# Side-chain changes in a minibinder against a carbon-monoxide dehydrogenase subunit

The target is the small subunit of carbon-monoxide dehydrogenase from Thermoprotei, or possibly one domain of it.

Target sequence: MRTSFKLNGSQVHVEVEDNETLLETLRERLETPSPKGACTQGVCGLCTVLINGQPIKSCLVLTGELEGDEVITLEGLERDELMKVIKESFVSNNGFQCGFCTSAFLLRSYSLLRNVRPKNRDEIRAGLAGVLCRCTGYKSIVDSVEEAASKVKGDNE

Starting minibinder, 84 residues: GVDEIIKKHEEYLEKVKEDFKKGKLSLFDLEEIRLEAEYILVEQFRELIKQGKVKKSDYKKKKEARLKFNRVIEEMMKELILKQ

Predicted complex (target, then binder):
């Protein structure tokens, strides 16, 4: 089947099998290898991408679902100034403790801070809802997002 | 068919809503429910594709079911986080 969507700022047109996942399309047809398929059952989080700004596990999405949507992967944010600030803030606050949810928290934080300016830590926690890590403390992640948010706030002044 | 797997997916969401109202579900429970539900939905849809029982318009039905389930689960997680 034919479908088209925006990938990392560029329009792509693909012909895919009817049962092909977005993870397979990104890795095998579109040379976009940062999403990884360690489990392919949605557990590991390594396949996480943004679809229309939302963190989604690409191994659970069929490519045929993506007519007209926008997909952003970590490759598309490699030079992004906000993602750079987020990554630096995570390093400074020990936000990187488990590999399974790191990409999900980075992409979720990016989506949050692009769309809203959180007023307090409770709004940061609410913005991170839907991403859980069994081996990390939320405090370190919230501290990281709070620091990143303060730096974005300075850009709008 | 597709309508039947979507109906089952929505029925499961209603059971999750009932369990949530009773205070039975943690953040980890909600994440596991979301992951399991999405995995089952995609696998059932793929099985119908293999049987030749999926038309192009059914992809939109799957997308809408996924988005609805995830939105409801995220609202529940947000409620639990803000109460802590």
């Amino acid at each position: 089947m034919r479908t088209s969507f925006k990938l990392n700022g560029s329009q792509v047109h693909v012909e895919v099998e009817d049962n092909e996942t977005l993870l397979e399309t990104l890795r095998e047809r579109l040379e976009t290898p940062s999403p990884k398929g360690a489990c392919t059952q949605g557990v590991c989080g390594l396949c996480t991408v943004l679809i229309n700004g939302q963190p989604i596990k690409s191994c659970l999405v069929l490519t045929g679902e993506l007519e007209g949507d926008e997909v952003i992967t970590l490759e598309g944010l490699e030079r992004d100034e906000l993602m750079k600030v987020i990554k630096e803030s995570f390093v400074s606050n020990n936000g990187f403790q488990c590999g399974f949810c790191t990409s999900a928290f980075l992409l979720r934080s990016y989506s949050l801070l692009r769309n809203v300016r959180p007023k307090n830590r409770d709004e940061i926690r609410a913005g991170l809802a839907g991403v859980l890590c069994r081996c990390t403390g939320y405090k370190s992640i919230v501290d990281s997002v709070e620091e990143a948010a303060s730096k974005v706030k300075g850009d709008n002044e | 068919g597709v309508d039947e797997i979507i109906k089952k997916h929505e029925e499961y969401l209603e059971k999750v809503k009932e369990d949530f109202k009773k205070g039975k579900l943690s953040l980890f429970d909600l994440e596991e429910i979301r992951l399991e539900a999405e995995y089952i939905l995609v696998e059932q849809f793929r099985e119908l594709i293999k049987q030749g029982k999926v038309k192009k318009s059914d992809y939109k039905k799957k997308k809408e079911a996924r988005l609805k389930f995830n939105r409801v689960i995220e609202e529940m997680m947000k409620e639990l986080i803000l109460k802590q």

The target's site includes a nonpolar stretch, Leu60–Val61–Leu62, acidic Asp18, Glu65 and Asp69, basic Lys57 and Arg108, and a helix and loop spanning Asp122 to Arg134. The binder meets it with helices 2 and 3. All structures and binding outcomes here are computed predictions, with no measurements behind them.

Each step modifies the running best and is compared with it. Changed residues always belong to the binder.

## Around target Lys57, Glu65 and Arg134

Step 1 makes Glu31→Phe and Glu38→Asn in helix 2, where Glu31 forms a salt bridge with target Lys57 and Glu38 rests on target Leu60. The variant is predicted to lose affinity. Phe31 lies along target Ala129 to Leu132, and Asn38 still meets target Leu60. The new packing may not repay the lost charge pair, although either change could be responsible.

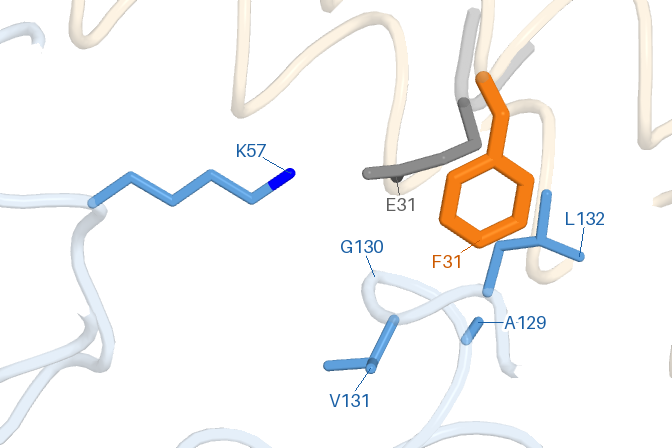
Glu31→Phe, with the old side chain gray, the new one orange, and target Lys57 and Ala129 to Leu132 blue. Throughout, dashed lines are the polar contacts of just the one model drawn; the text goes by what most predictions agree on, which may be fewer bonds.

Step 2 combines Glu32→Asp with Tyr59→Leu. Glu32 pairs with target Arg134; Tyr59, in helix 3, contacts target Met1, Leu62, Gly64 and Glu65 and hydrogen-bonds to the target's Asp18 backbone. The variant is expected to leave the binder about as able to bind. The shorter Asp32 loses its partner, while Leu59 retains target Met1, Gly64 and Glu65. A new salt bridge from binder Lys56 to target Glu67 may compensate.

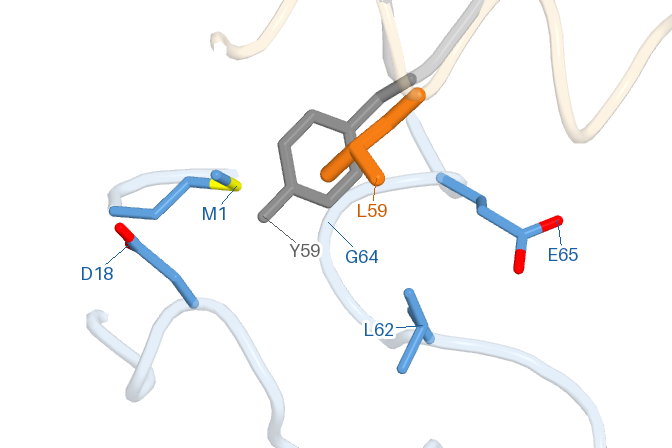
Tyr59→Leu with target Met1, Asp18, Leu62, Gly64 and Glu65.

Step 3 introduces Phe28→Asp and Lys62→Asn. Phe28 lies against target Arg134, and Lys62 contacts target Leu62 and pairs with target Glu65. So changed, the binder is predicted to bind less strongly. Asp28 gains a salt bridge to target Arg134, but Asn62 only grazes target Glu65 and the binder shifts, separating its Glu31 from target Lys57. The new pair probably cannot offset these losses.

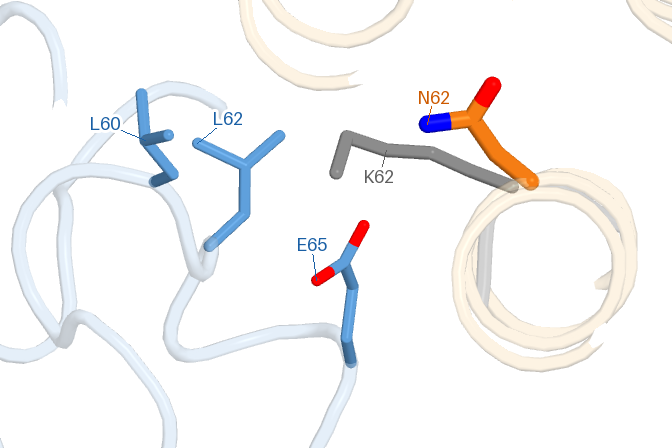
Lys62→Asn with target Leu60, Leu62 and Glu65.

## The end of helix 3 and the face of helix 2

Step 4 makes Met77→Val and Leu82→Arg near the end of helix 3. Met77 touches target Gly130, and Leu82 touches target Asp122 and Ala126. In modelled binding, the variant is essentially unchanged. Neither new side chain holds a steady contact, suggesting that this peripheral packing is dispensable here.

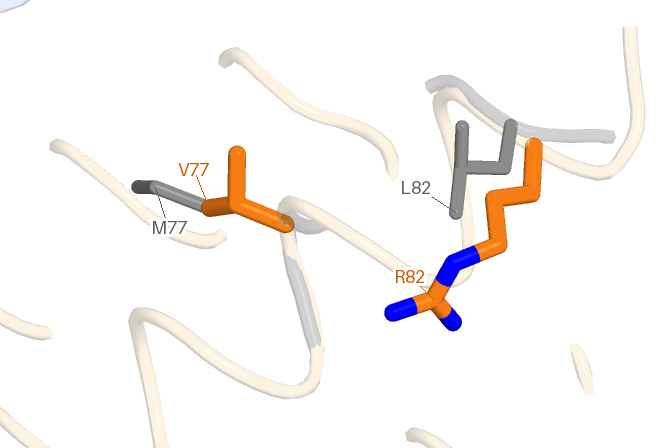
Met77→Val and Leu82→Arg, with the earlier binder superposed on the variant and no target residue near enough to draw.

Step 5 pairs Arg34→Glu with Lys62→Gln, replacing a hydrogen-bond donor to the target's Gly130 backbone and a charge partner of target Glu65. Predicted binding afterward is, tentatively, unchanged. Glu34 hardly reaches target Gly130, but Gln62 hydrogen-bonds to target Glu65. Glutamine's extra length may preserve a link that asparagine cannot.

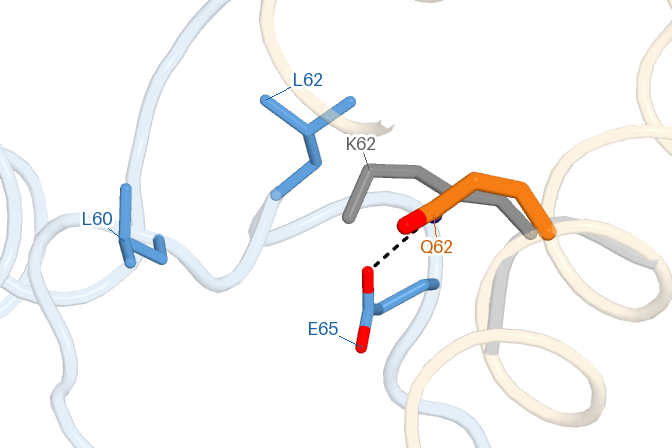
Lys62→Gln with target Leu60, Leu62 and Glu65.

Step 6 makes Glu31→Leu, Arg46→Met and Leu82→Met. Glu31 pairs with target Lys57, Arg46 bonds to the target's Asn19 backbone and touches its Leu62, and Leu82 meets target Asp122 and Ala126. The variant loses predicted affinity. Leu31 touches target Ala129, Met46 retains only target Leu62, and Met82 brushes target Lys119. As in step 1, trading polar interactions for nonpolar contact may be the cost.

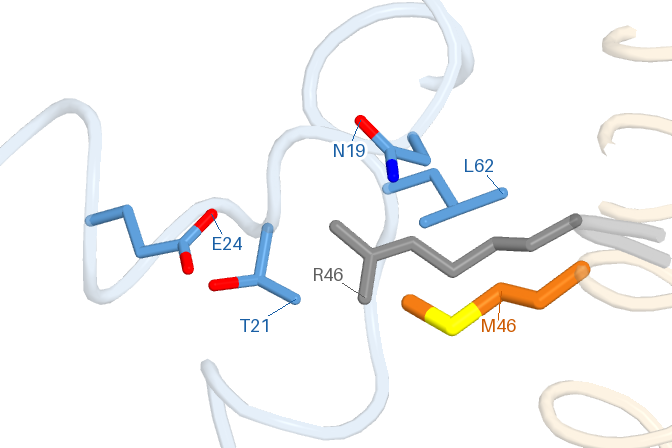
Arg46→Met with target Asn19, Thr21, Glu24 and Leu62.

Step 7 introduces Glu38→Met, Phe45→Trp and Ile49→Arg along helix 2. The old residues rest on target Leu60, Leu62 and the Asp18–Asn19 loop, respectively. The variant is expected to leave the binder far less able to bind. No reliable placement emerges, so contacts cannot explain the result.

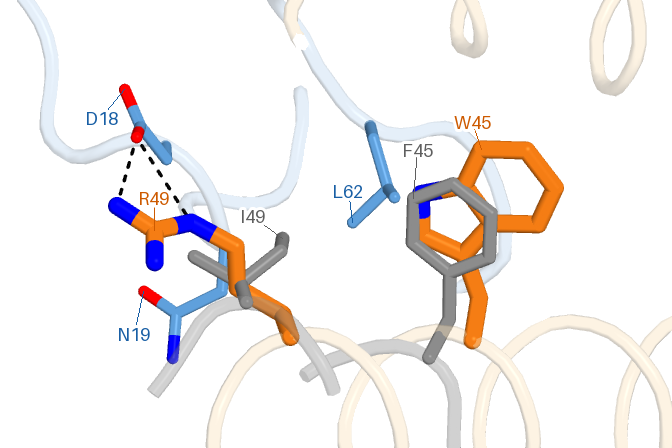
Ile49→Arg and Phe45→Trp with target Asp18, Asn19 and Leu62.

## The target's strands and Leu60 patch

Step 8, still on the starting design, makes Glu31→Gln and Asn70→Tyr. Glu31 pairs with target Lys57, while Asn70 in helix 3 has no steady partner. With these changes, the binder is predicted to bind more strongly, and it becomes the running best. Gln31 hydrogen-bonds to the target's Ala129 backbone and touches its Leu132. Tyr70 bonds to the target's Pro55 backbone and lies against its Ile56. Both combine polar contact with packing, which plausibly helps, but neither is tested alone.

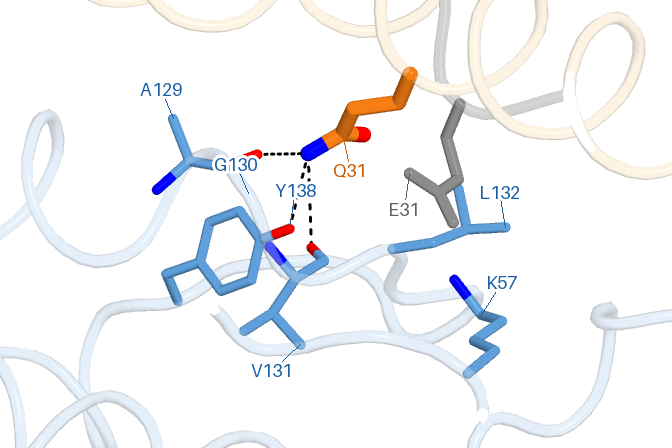
Glu31→Gln with target Lys57, Ala129 to Leu132, and Tyr138.

Step 9 makes Lys56→Glu and Arg71→Gln in helix 3. Lys56 touches the target's Met1 and bonds to its Arg2 backbone; Arg71 skims target Gln54. In computed binding, the variant is about the same. Glu56 keeps only faint contact, while Gln71 hydrogen-bonds to target Gln54, perhaps an even exchange.

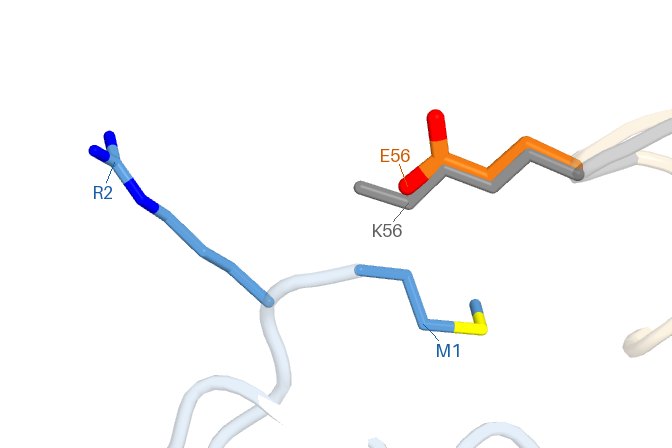
Lys56→Glu with target Met1 and Arg2.

Step 10 combines Glu38→Val with Lys62→Glu. In the running best, Glu38 only grazes target Leu60, and Lys62 engages target Leu62 and Glu65. Predicted binding afterward is greatly reduced, with no dependable bound arrangement. Repulsion between Glu62 and target Glu65 is plausible, as is valine's poor fit to a helix, but there are no contacts to confirm either.

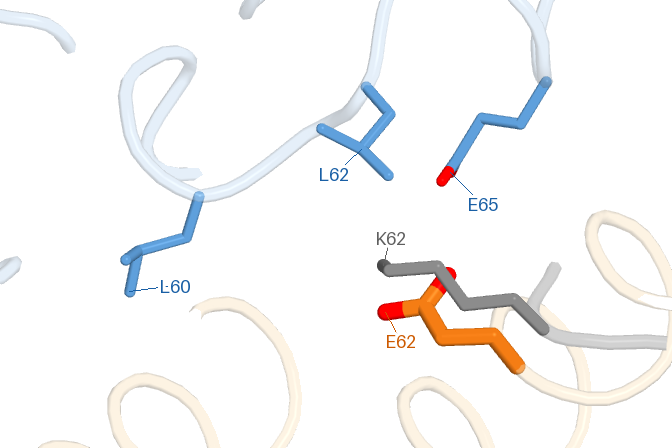
Lys62→Glu with target Leu60, Leu62 and Glu65.

Step 11 makes Tyr39→Asp and Arg46→Lys. Tyr39 covers target Gln41 and Leu60, and Arg46 contacts the target's Asn19 backbone and Leu62. The variant is predicted to keep roughly its affinity. Asp39 scarcely meets target Leu60, and Lys46 retains only target Leu62, so neither the ring nor the backbone bond appears essential.

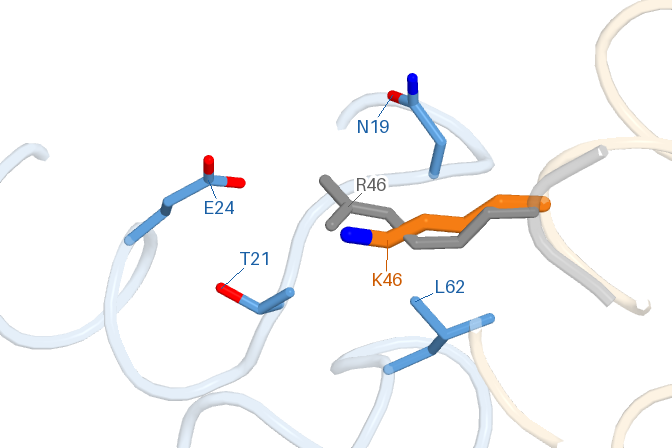
Arg46→Lys with target Asn19, Thr21, Glu24 and Leu62.

Step 12 introduces Glu38→Arg, at the light contact with target Leu60, and Ile49→Arg, at the contact with target Asp18 and Asn19. The variant is expected to leave the binder much less able to bind. It cannot be placed with confidence. Arg49 is shared with step 7 and may be too long for this spot, but both variants also alter position 38.

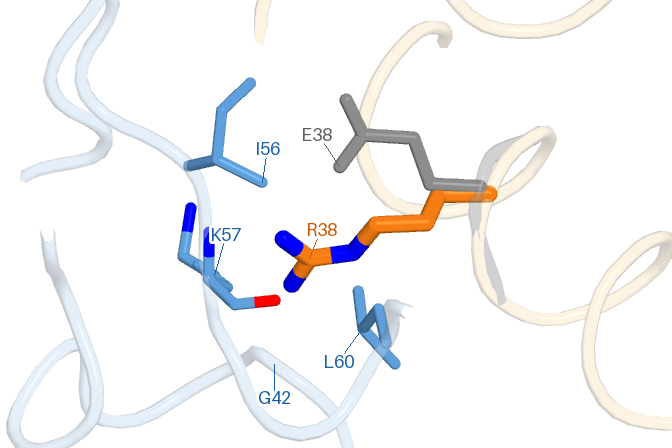
Glu38→Arg, superposed on the earlier design's pose, with target Gly42, Ile56, Lys57 and Leu60.

## Around target Asp18 and Glu65

Step 13 makes Leu27→Phe, Leu35→Ile and Ile49→Glu. Leu27 brushes target Ala129, Leu35 sits on target Gly42 and Val43, and Ile49 meets target Asp18 and Asn19. So changed, the binder is predicted to bind far less strongly. Phe27 settles against target Ala129 and Ile35 adds target Leu132, but Glu49 brings its negative charge close to target Asp18. That repulsion is the likeliest cause.

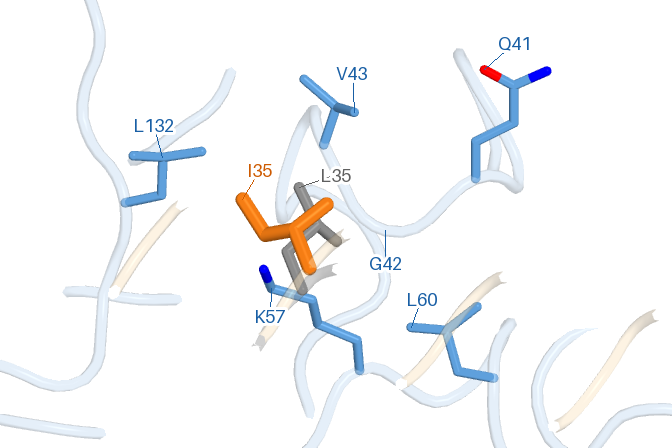
Leu35→Ile with target Gln41 to Val43, Lys57, Leu60 and Leu132.

Step 14 combines Glu38→Tyr, Tyr59→Arg and Lys63→Met. Glu38 skims target Leu60, Tyr59 nestles among target Met1, Asp18, Leu62, Gly64 and Glu65, and Lys63 touches target Glu65 and pairs with target Asp69. In modelled binding, the variant is severely impaired. The binder docks differently, with Tyr38 on target Val61 and Leu62, Arg59 on target Glu67 and Met63 on target Asp69. The rearrangement obscures each change's share.

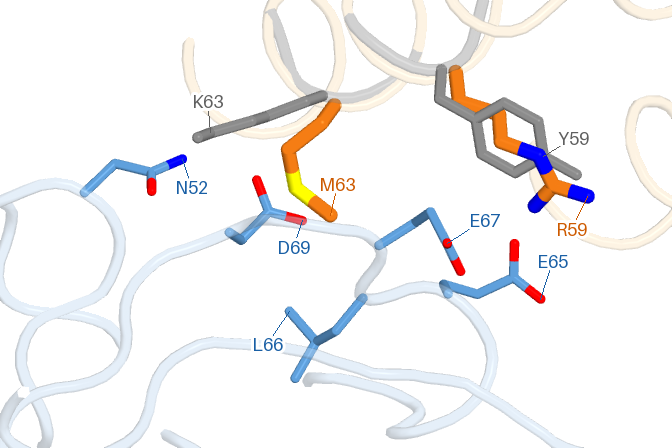
Tyr59→Arg and Lys63→Met, with the earlier binder superposed on the variant, beside target Glu65, Glu67 and Asp69.

Step 15 makes Tyr59→Met, in that same niche, and Glu74→Gln, at the salt bridge to target Arg108. Predicted binding afterward is sharply reduced. Met59 keeps the packing but loses the bond to target Asp18, and Gln74 exchanges its salt bridge for a bond to the target's Ala129 backbone. Because Leu59 is tolerated without the Asp18 bond in step 2, suspicion falls on position 74, though the backgrounds differ.

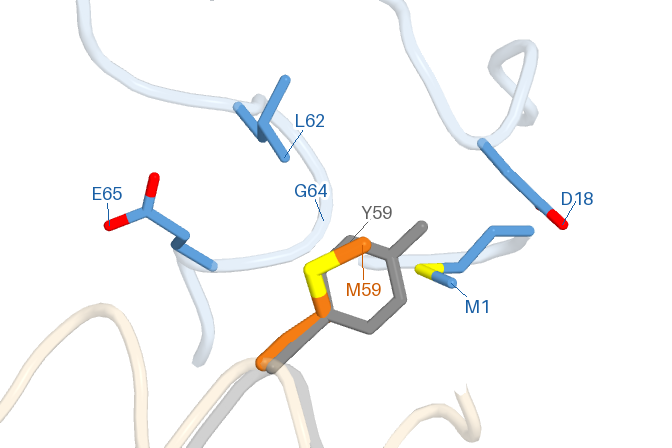
Tyr59→Met with target Met1, Asp18, Leu62, Gly64 and Glu65.

## From the target's Asp122 helix to its Lys57

Step 16 makes Lys62→Gln, Ile81→Met and Leu82→Ala. Lys62 pairs with target Glu65, while Ile81 and Leu82 together cover target Asp122, Glu123, Arg125 and Ala126. The variant is predicted to lose much of its affinity. Gln62 hydrogen-bonds to target Glu65, Met81 meets target Glu123 and Ala126, and Ala82 has no steady contact. Steps 4 and 5 tolerate similar losses separately, so the damage may be cumulative or may involve Met81.

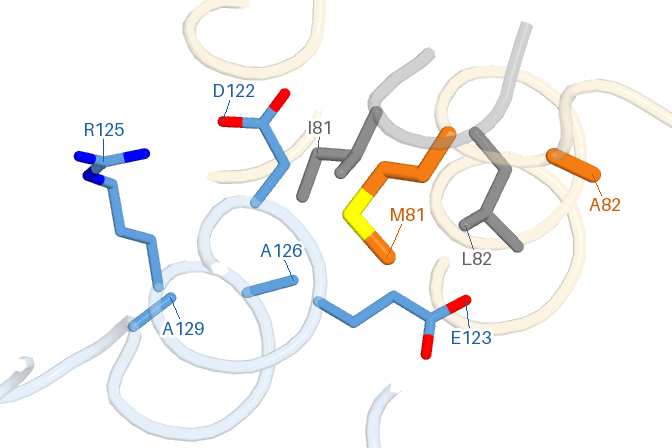
Ile81→Met and Leu82→Ala with target Asp122, Glu123, Arg125, Ala126 and Ala129.

Step 17 reverses step 8 through Gln31→Glu and Tyr70→Asn, and adds Ile81→Val. Gln31 contacts target Ala129 and Leu132, Tyr70 target Pro55 and Ile56, and Ile81 target Asp122, Arg125 and Ala126. The variant is expected to leave the binder about as able to bind. Glu31 regains target Lys57 while keeping target Leu132, Asn70 disengages, and Val81 retains target Arg125 and Ala126. The restored salt bridge may compensate, but the result cautions against treating Gln31 and Tyr70 as essential.

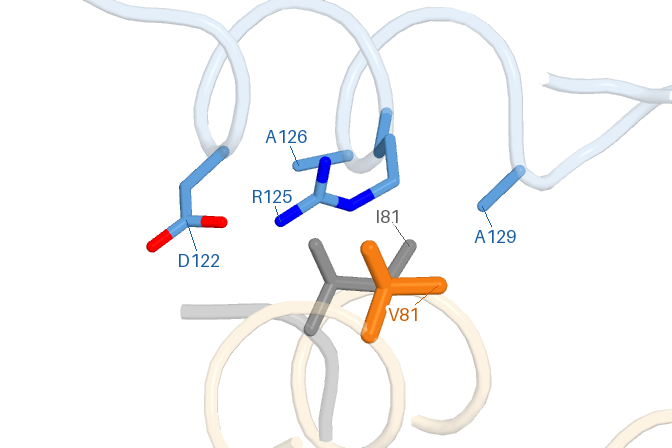
Ile81→Val with target Asp122, Arg125, Ala126 and Ala129.

Step 18 applies Leu35→Asp, Arg46→Lys and Lys56→Arg to the step 8 design. Leu35 rests on target Gly42 and Val43, Arg46 contacts target Asn19 and Leu62, and Lys56 contacts target Met1 and Arg2. With these changes, the binder is predicted to bind more strongly, and it becomes the running best. Asp35 forms a salt bridge with target Lys57, Lys46 retains only target Leu62, and Arg56 preserves the old contacts. Binder Gln31 moves its hydrogen bond to the target's Leu132 backbone. Asp35 probably contributes most, by giving target Lys57 an acidic partner again, although it is not isolated.

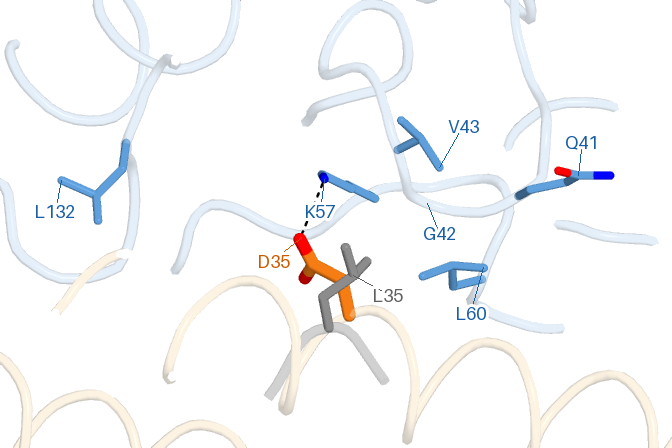
Leu35→Asp with target Gln41 to Val43, Lys57, Leu60 and Leu132.

## The whole interface

The step 18 design is the overall best and is predicted to bind better than the start, with a confidently modelled interface. It carries Glu31→Gln, Leu35→Asp, Arg46→Lys, Lys56→Arg and Asn70→Tyr.

Final sequence: GVDEIIKKHEEYLEKVKEDFKKGKLSLFDLQEIRDEAEYILVEQFKELIKQGKVKRSDYKKKKEARLKFYRVIEEMMKELILKQ

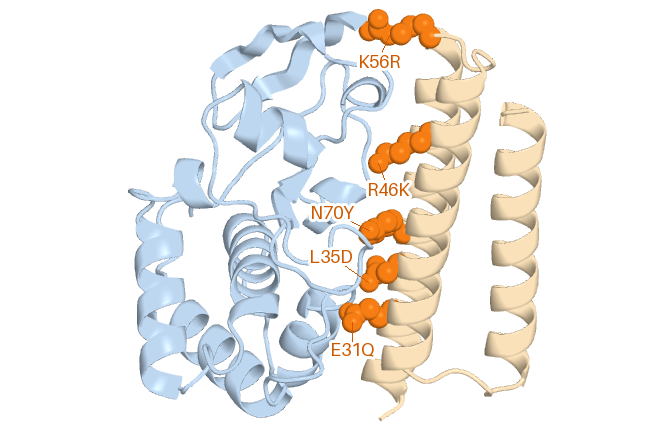
The final complex, with the target pale blue, the binder pale orange and side chains that differ from the start as orange spheres.

The predictions favor nonpolar packing bordered by matched charges, though every inference rests on grouped changes. Binder Val42 and Phe45 cover the target's Leu60–Leu62 patch, Ile49 offers an uncharged surface to target Asp18, and Tyr59 sits beside target Met1, where leucine also appears acceptable. Acidic binder residues at 35 and 74 suit target Lys57 and Arg108, while basic ones at 62, 63 and 66 suit target Glu65 and Asp69. Gln31 and Tyr70 add contacts in the best design but appear replaceable.

The predictions disfavor acids at binder positions 49 and 62, which face target acids, as well as arginine at 49 or 59 and nonpolar residues at 31. They also favor keeping binder Glu38: its sparse contacts do not explain why, but every variant that replaces it is predicted to bind less well.